# Recognizing a helix and a strand: a nanobody against UPF0102 protein A2110_02410

A surface that mixes opposite charges with nonpolar groups poses a double problem: a binder must cover the nonpolar parts while compensating any charge that it strips of water. The site on the bacterial UPF0102 protein A2110_02410 is such a surface, formed by a helix, a nearby strand and their surrounding loops. The structures and binding effects here are model predictions, so experiments might show otherwise.

Target sequence: MAKHNVTGAQGEEAAQQFLKRKRYRVLERNIRTRLAEIDLVCRSPRRDTLVFVEVRARTENNAGSPEESIGRAKRTRLVRAAEAYVALKNYTGMYRIDAVCIVFSPSGEILRINHYENITE

Starting nanobody: QVQLQESGGGLVQAGGSLRLSCAASGSQGEKQTDGWYRQAPGKLRELVAAIFILDDTYYADSVKGRFTISRDNAKNTVYLQMNSLKAEDTAVYYCNARHVQQGERWFYWGQGTQVTVSS

Predicted starting complex, target first:
Amino acid sequence: MAKHNVTGAQGEEAAQQFLKRKRYRVLERNIRTRLAEIDLVCRSPRRDTLVFVEVRARTENNAGSPEESIGRAKRTRLVRAAEAYVALKNYTGMYRIDAVCIVFSPSGEILRINHYENITE
Amino acid sequence: QVQLQESGGGLVQAGGSLRLSCAASGSQGEKQTDGWYRQAPGKLRELVAAIFILDDTYYADSVKGRFTISRDNAKNTVYLQMNSLKAEDTAVYYCNARHVQQGERWFYWGQGTQVTVSS
Repeated sequence: MAKHNVTGAQGEEAAQQFLKRKRYRVLERNIRTRLAEIDLVCRSPRRDTLVFVEVRARTENNAGSPEESIGRAKRTRLVRAAEAYVALKNYTGMYRIDAVCIVFSPSGEILRINHYENITE
Repeated sequence: QVQLQESGGGLVQAGGSLRLSCAASGSQGEKQTDGWYRQAPGKLRELVAAIFILDDTYYADSVKGRFTISRDNAKNTVYLQMNSLKAEDTAVYYCNARHVQQGERWFYWGQGTQVTVSS
């Protein structure tokens, strides 16, 4: 409980700070409804594009990168969640889905953080 | 580019049924979500029903149990079966679709079809 919750909360906070430093505007976080689970909803800095961000974080010690956890099935579910969100909000503009992948040391230091655009292409 | 054409609207007595169709042409790229919205005079457009990429559906509470959305991917057509119609269902009904083109998710509207339910 404590380790998993701390890493999840650390991942989402780190992603939010990282995106804010890239001048994204974070509109919503931790959407957990019957119709949609979405980590972050943002606007991009230059084109003001609606961006849904999936946050994946891992501790360094083993088994695969956070990028490997975003397979085809997960990408399809992310599209489904984004579609529900925009439908309910009557949003008719363009959007994209990004990932922010983070690796922490066992002590909680950020070892790397990467931002991938358009992961559901 | 995608063009959407609604049909099947008209005048119907309360308690009656209509089936709306939305045919897509010029489609390029992967289809994501199909939906039906409606707009009554003086009101904001509202989502009525949607069918998502995983074939699961959403219905507004006001139509749940009376309306059914479906699609025929071979014909690029989306349907809205409307049963037990009420006067408050009177509106212009719009279909929409979202398609991926060059990694971005584009939203397309039809021109709308009038549904009028007489009491």

Numbering is sequential along each chain and follows no antibody scheme. The nanobody's second binding loop, CDR2, lies against the target helix around R80, while CDR1 touches target E83 and CDR3 reaches target Y95. Each candidate is made from the best design so far, called the parent, and compared with it.

## 1. D56W/R98L

D56W/R98L is predicted to leave the binder holding the target far less tightly. In the parent, binder D56 forms a salt bridge with target R80, and binder R98 forms another with target E83. Neither tryptophan nor leucine can pair with a charge, which may explain why no reliable pose emerges. The starting design remains the parent.

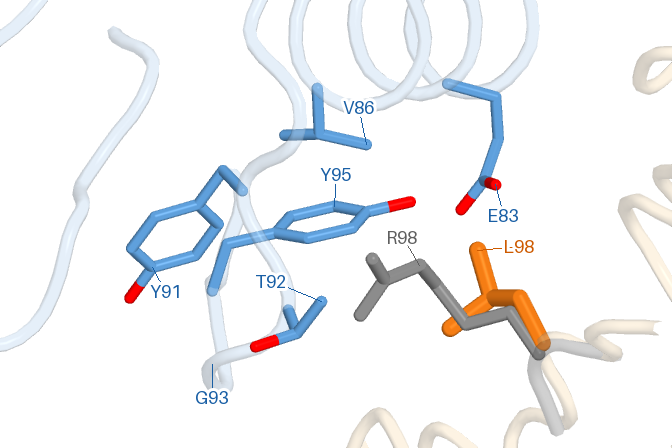
R98L is laid onto the parent's pose, with the old side chain in gray, the new one in orange and target residues including E83 and Y95 in blue. Here and below, any dashes link polar atoms that lie close in one sampled model; the text follows the consensus of the predictions, so the two can differ.

## 2. R98G/R105F

The thing to know about R98G/R105F is that it greatly weakens the modelled interaction. Both binder arginines pack against target Y95 in the parent, with R98 also hydrogen bonding to the backbone of target G93 and R105 to target T120. Neither replacement has a side chain able to make those bonds, and the candidate cannot be placed with confidence.

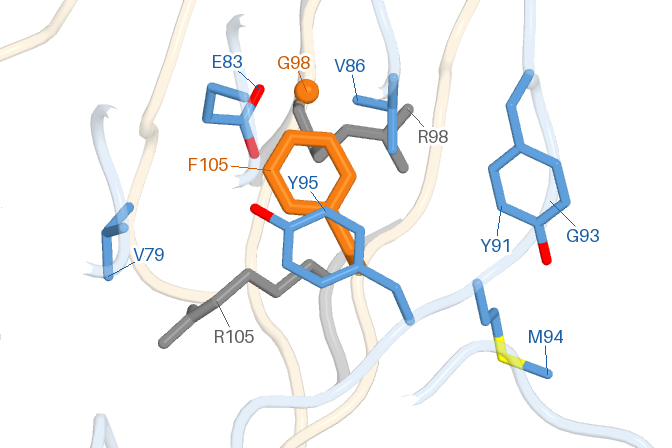
R98G/R105F is overlaid on the parent's pose beside target E83, G93 and Y95.

## 3. L54D

The L54D variant loses much of its predicted affinity. Binder L54 rests against target T76 and R80, whereas the aspartate variant has no dependable pose. An acid near an arginine might seem attractive, but this single substitution suggests that the position needs nonpolar packing, which a short, strongly hydrated carboxylate supplies poorly.

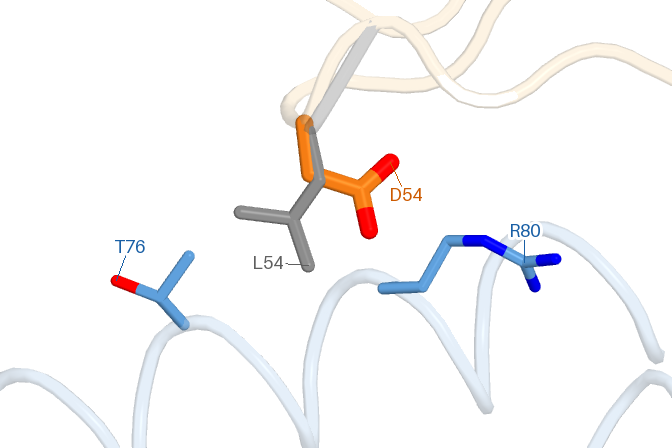
L54D is set onto the parent's pose next to target T76 and R80.

## 4. R105E/F107I

With R105E/F107I, the binder is expected to rank far below the parent. Binder R105 contacts target Y95 and T120, and binder F107 lies against target T92. One substitution reverses a charge and the other trades a flat ring for a branched chain. The resulting pose is uncertain, and either could be responsible.

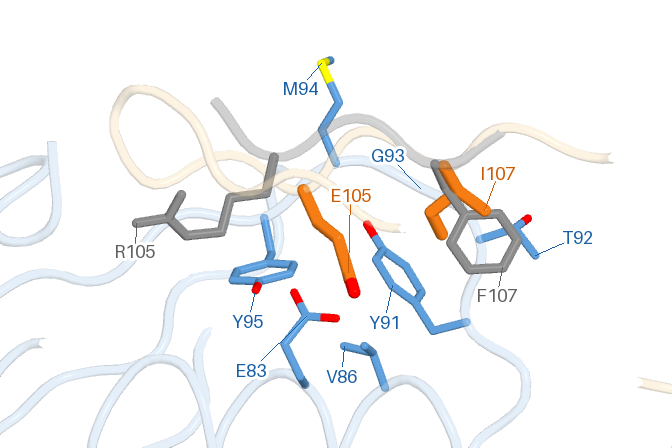
R105E/F107I is superimposed on the parent's pose near target T92 and Y95.

## 5. F52D/R98Y

Where F52D/R98Y is made, computed affinity falls steeply. The ring of binder F52 covers target R80, E83 and A84, spanning a turn of the helix. Aspartate offers little comparable surface, and tyrosine cannot reproduce the salt bridge from binder R98 to target E83. Both losses plausibly contribute, though no trustworthy pose is available to show it.

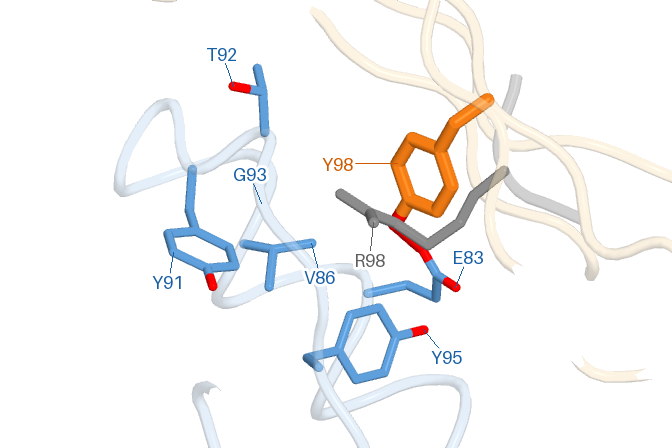
R98Y appears with target E83, V86, G93 and Y95.

## 6. R98L/E104M

R98L/E104M probably leaves the modelled complex much looser, and its geometry is unresolved. Binder E104 has no steady target contact to lose, while binder R98 engages target E83, G93 and Y95. Suspicion therefore falls on the loss of the arginine, although the pair does not isolate it.

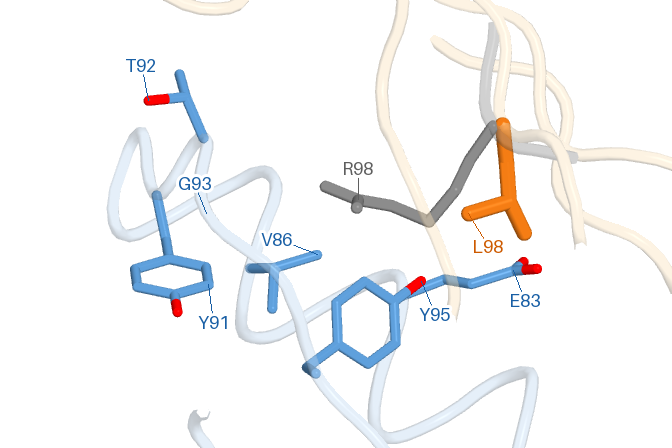
R98L is shown among target E83, Y91, G93 and Y95.

## 7. F107M

The point about F107M is that it strengthens the predicted interaction. Binder M107 packs against target T92 just as the phenylalanine does, so the contacts alone do not explain the gain. A flexible thioether chain may fit this loop more comfortably than a rigid ring. This candidate becomes the parent.

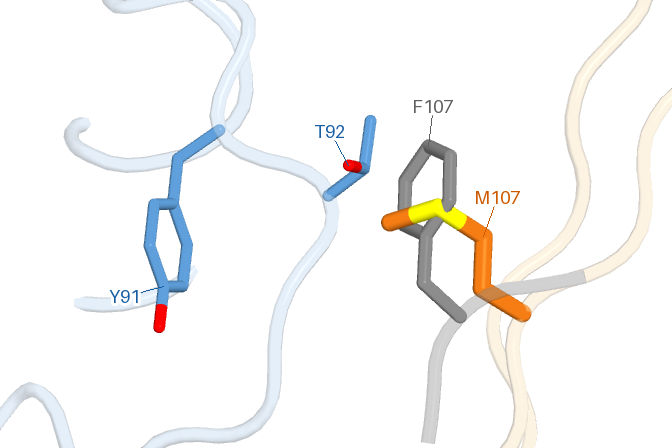
F107M is shown beside target Y91 and T92.

## 8. F52Q/R105F

The F52Q/R105F variant suffers a large loss of computed affinity. Glutamine puts a polar amide where binder F52 covers the helix. Phenylalanine, meanwhile, cannot offer a side-chain hydrogen bond, and binder R105 in this parent bonds to both target Y95 and T120. No convincing pose remains to separate the two effects.

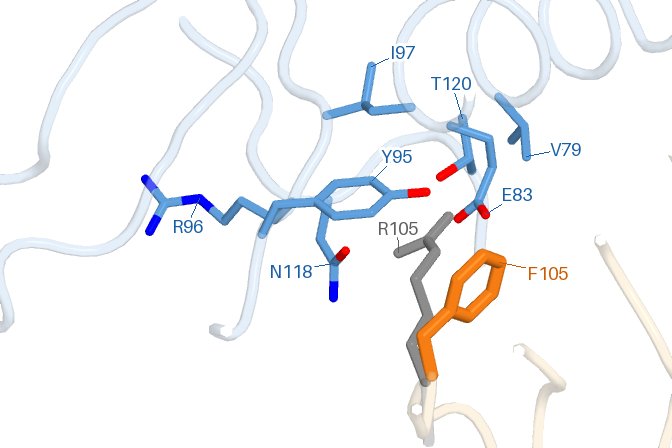
R105F is laid onto the parent's pose near target V79, Y95 and T120.

## 9. F52D/R105K

With F52D/R105K, predicted binding ranks far below the parent's, and no clear pose emerges. Lysine retains the charge of binder R105 but lacks its reach and hydrogen-bonding geometry toward target Y95 and T120. Because aspartate also removes the binder's F52 ring from the helix, the lysine cannot be judged separately.

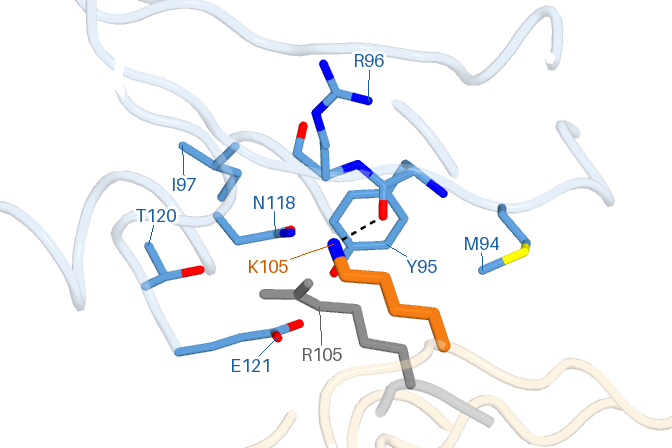
R105K appears with target M94, Y95 and T120.

## 10. I53V/Y58N

Where I53V/Y58N is made, expected affinity drops sharply. In the parent, binder I53 touches target R80, and binder Y58 lies across target L35 and L88. Both replacements are smaller, and asparagine is a poor partner for leucines. Lost nonpolar contact is a reasonable inference, though the candidate's placement is uncertain.

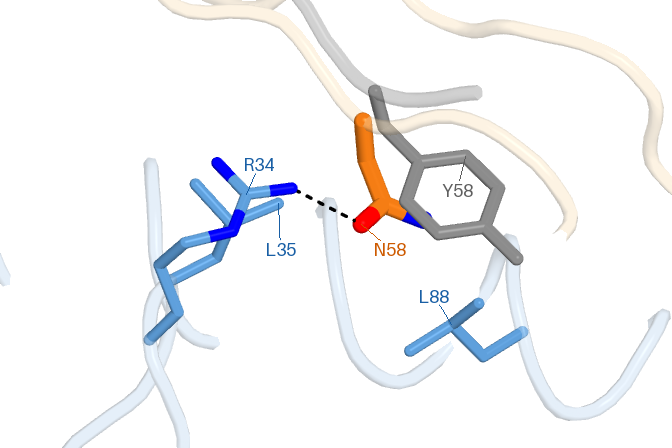
Y58N is shown with target R34, L35 and L88.

## 11. I53L/R105L

I53L/R105L is expected to leave the binder gripping the target far more weakly. The first substitution moves a branch in the side chain that meets target R80. The second removes the polar group that the binder presents to target Y95 and T120. Without a reliable pose, altered shape and lost hydrogen bonding both remain possible causes.

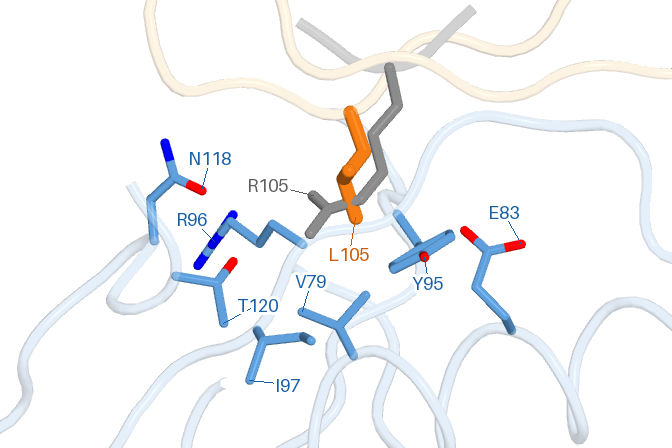
R105L appears among target V79, Y95, I97 and T120.

## 12. F52Y/L54F

The thing to know about F52Y/L54F is that it severely weakens the computed interaction. Binder F52 and L54 both press on target R80, and both become larger here. Crowding against the helix could account for the lack of a settled pose.

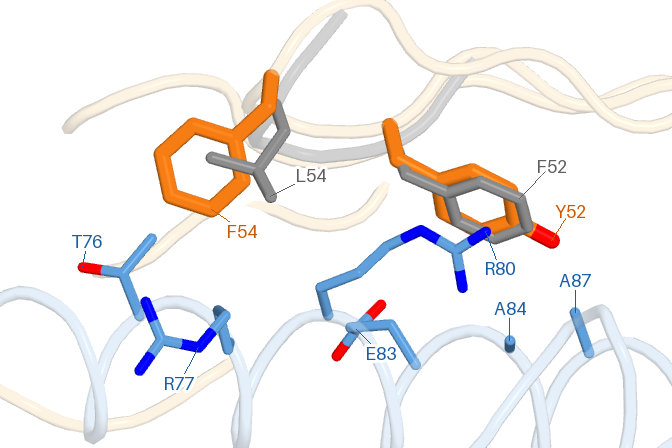
F52Y/L54F is overlaid on the parent's pose against target T76, R80, E83 and A84.

## 13. T33G/F52Y

The T33G/F52Y variant loses a great deal of predicted affinity. Glycine gives up the hydrogen bond from binder T33 to target E83, and binder Y52 only grazes target R80. The pose shifts, taking binder L47 off target A87 and L88. New contacts, including binder L44 against target L88, apparently fail to compensate.

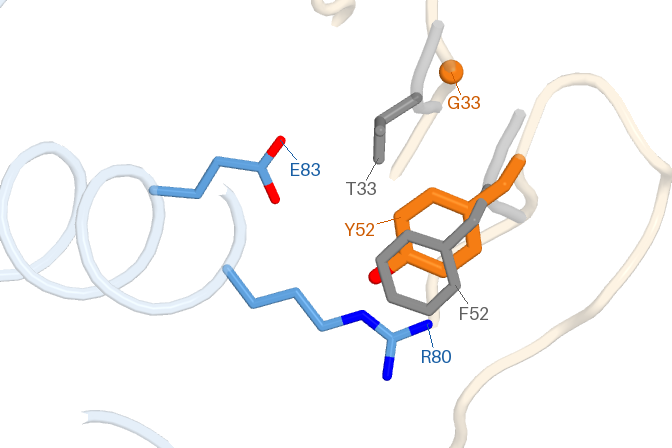
T33G/F52Y is shown near target R80 and E83, with the parent laid onto the new pose.

## 14. F52Y

With F52Y alone, the binder is predicted to rank far below the parent. One added hydroxyl is enough to leave it without a dependable pose. The fit of binder F52 against target R80, E83 and A84 may leave no room for that group, or bury it without a partner. This substitution could also suffice to explain candidates 12 and 13.

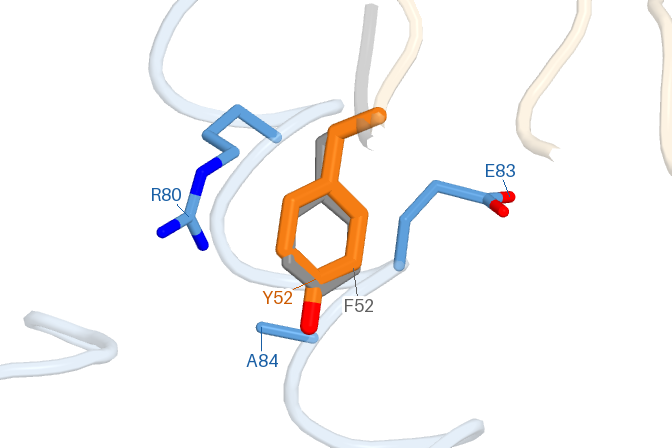
F52Y is set onto the parent's pose beside target R80, E83 and A84.

## 15. E104L/R105Y

Where E104L/R105Y is made, modelled affinity climbs. Binder L104 packs against target M94, whereas the glutamate has no steady partner. Binder Y105 retains contact with target Y95 and a hydrogen bond to T120, while adding packing against target V79 and I97. Its backbone also hydrogen bonds to that of target Y95. Elsewhere, binder I53 gains contact with target V79, and binder R98 gains a hydrogen bond to target Y95.

The pair seems to cover more nonpolar surface while keeping polar groups satisfied, though neither substitution can take the credit alone. Both join F107M in the new parent.

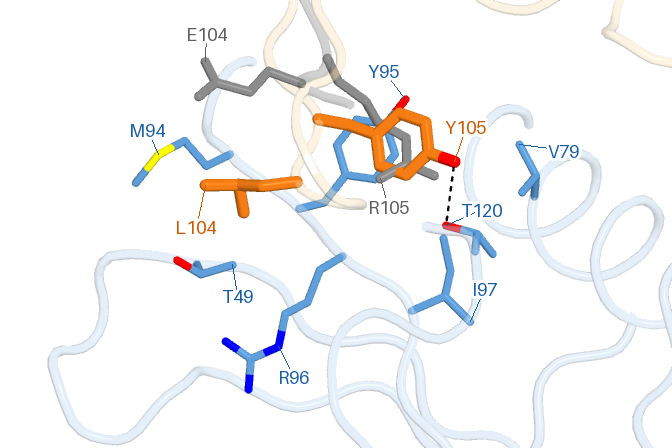
E104L/R105Y appears with target V79, M94, Y95, I97 and T120.

## 16. D56Q/Y105W

D56Q/Y105W is predicted to leave the binder much less tightly bound. Binder Q56 hydrogen bonds to target R80 and touches L35, but the salt bridge is gone. Binder W105 still meets target V79 and Y95, yet loses the I97 contact and the hydrogen bonds to Y95 and T120. Packing apparently cannot replace these polar links, although the share of each substitution is unknown.

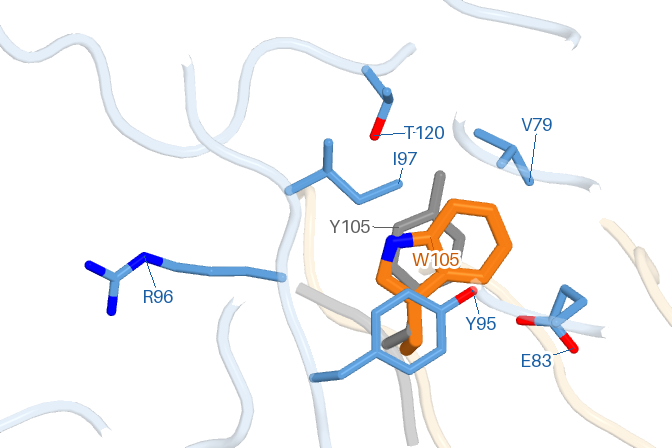
Y105W is shown among target V79, Y95, I97 and T120.

## 17. F52E/Y58M

The point about F52E/Y58M is that it greatly weakens the predicted interaction. Binder E52 forms a salt bridge with target R80 in place of the ring's broad packing, and binder M58 keeps target L35 but exchanges L88 for R80. The pose moves, and the backbone of binder R45 loses its hydrogen bond to target N90. The new ion pair seems a poor trade for the original fit.

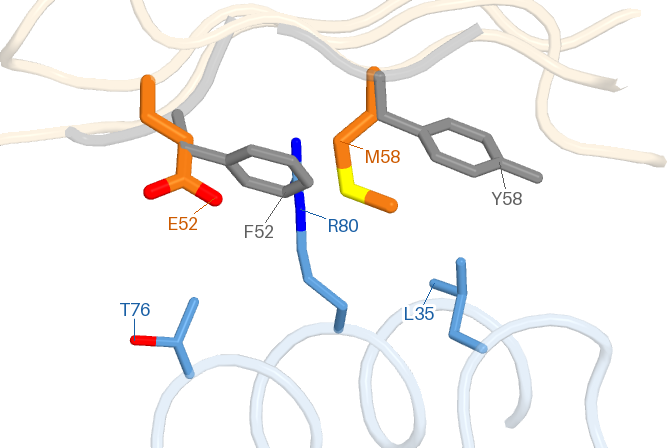
F52E/Y58M is shown near target L35, T76 and R80, with the parent laid onto the new pose.

## 18. Q102R/W106R

The Q102R/W106R variant gains predicted affinity. Binder Q102 packs against target E121, while R102 only brushes target N118 and E121. Binder position 106 touches target M94 before and after, and binder M107 loses a contact with target V86. These contacts do not explain the gain, although longer-range attraction to acids such as target E121 might contribute. Both substitutions are carried forward.

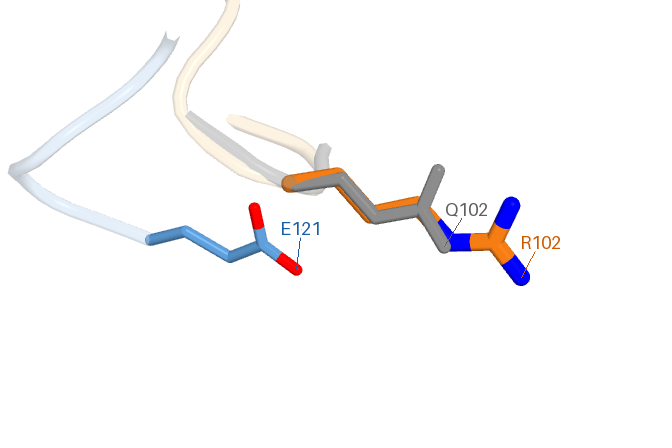
Q102R appears beside target E121.

## 19. F52Y/I53S

With F52Y/I53S, the binder is expected to rank far below the parent. Binder I53 packs against target V79, R80 and E83 and bonds to E83 through its backbone, whereas serine keeps no steady contact. Binder Y52 retains only target R80, and the shifted pose separates binder L54 from target T76. Since F52Y is damaging alone, the serine's own cost is uncertain.

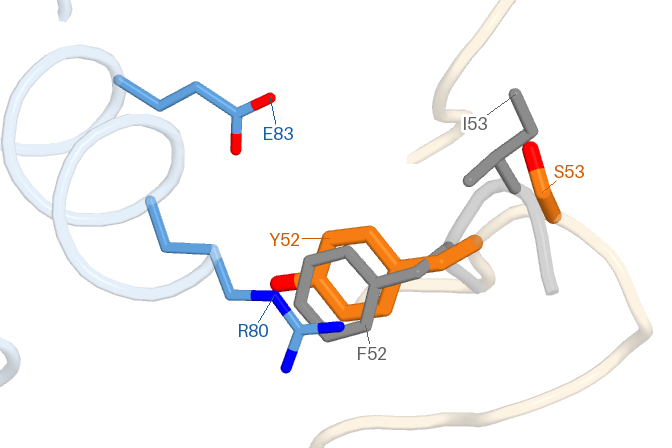
F52Y/I53S is shown near target R80 and E83, with the parent laid onto the new pose.

## The resulting design

The best design is candidate 18, which carries Q102R/E104L/R105Y/W106R/F107M and ranks far above the starting nanobody in predicted binding. Every retained substitution lies in CDR3.

Final sequence: QVQLQESGGGLVQAGGSLRLSCAASGSQGEKQTDGWYRQAPGKLRELVAAIFILDDTYYADSVKGRFTISRDNAKNTVYLQMNSLKAEDTAVYYCNARHVQRGLYRMYWGQGTQVTVSS

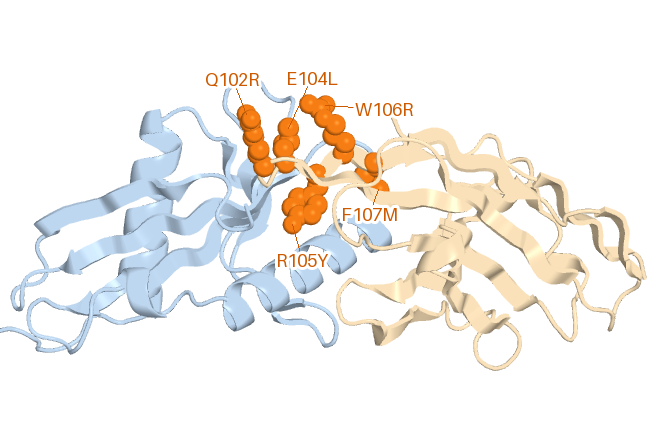
The whole final complex shows the target in pale blue and the binder in pale orange, with side chains that differ from the start as orange spheres.

## What this target wants from a binder

Against the helix, the predictions favor closely fitted nonpolar side chains bordered by polar partners. The clearest evidence is for binder F52 and L54, each tested alone. Binder I53 extends that patch, and Y58 covers target L35 and L88. Binder D56 pairs with target R80, and binder T33 hydrogen bonds to target E83. The framework adds contacts through binder R45, L47 and W109, none of them varied.

Along the strand and its adjoining loop, the predictions favor methionine at binder 107 against target T92, and leucine at binder 104 against target M94 together with tyrosine at 105, which combines packing with hydrogen bonding. Arginines at binder 102 and 106 are favored as a pair, for unclear reasons. Binder R98, which ends up bonded to target Y95, seems worth keeping, although it is only ever replaced alongside another substitution.

The predictions disfavor polar or charged groups at binder 52, even a single hydroxyl, and an acid at 54. They also disfavor combinations that shrink the nonpolar contacts of CDR2 or give up both the salt bridge to target R80 and the hydrogen bonds to target Y95 and T120.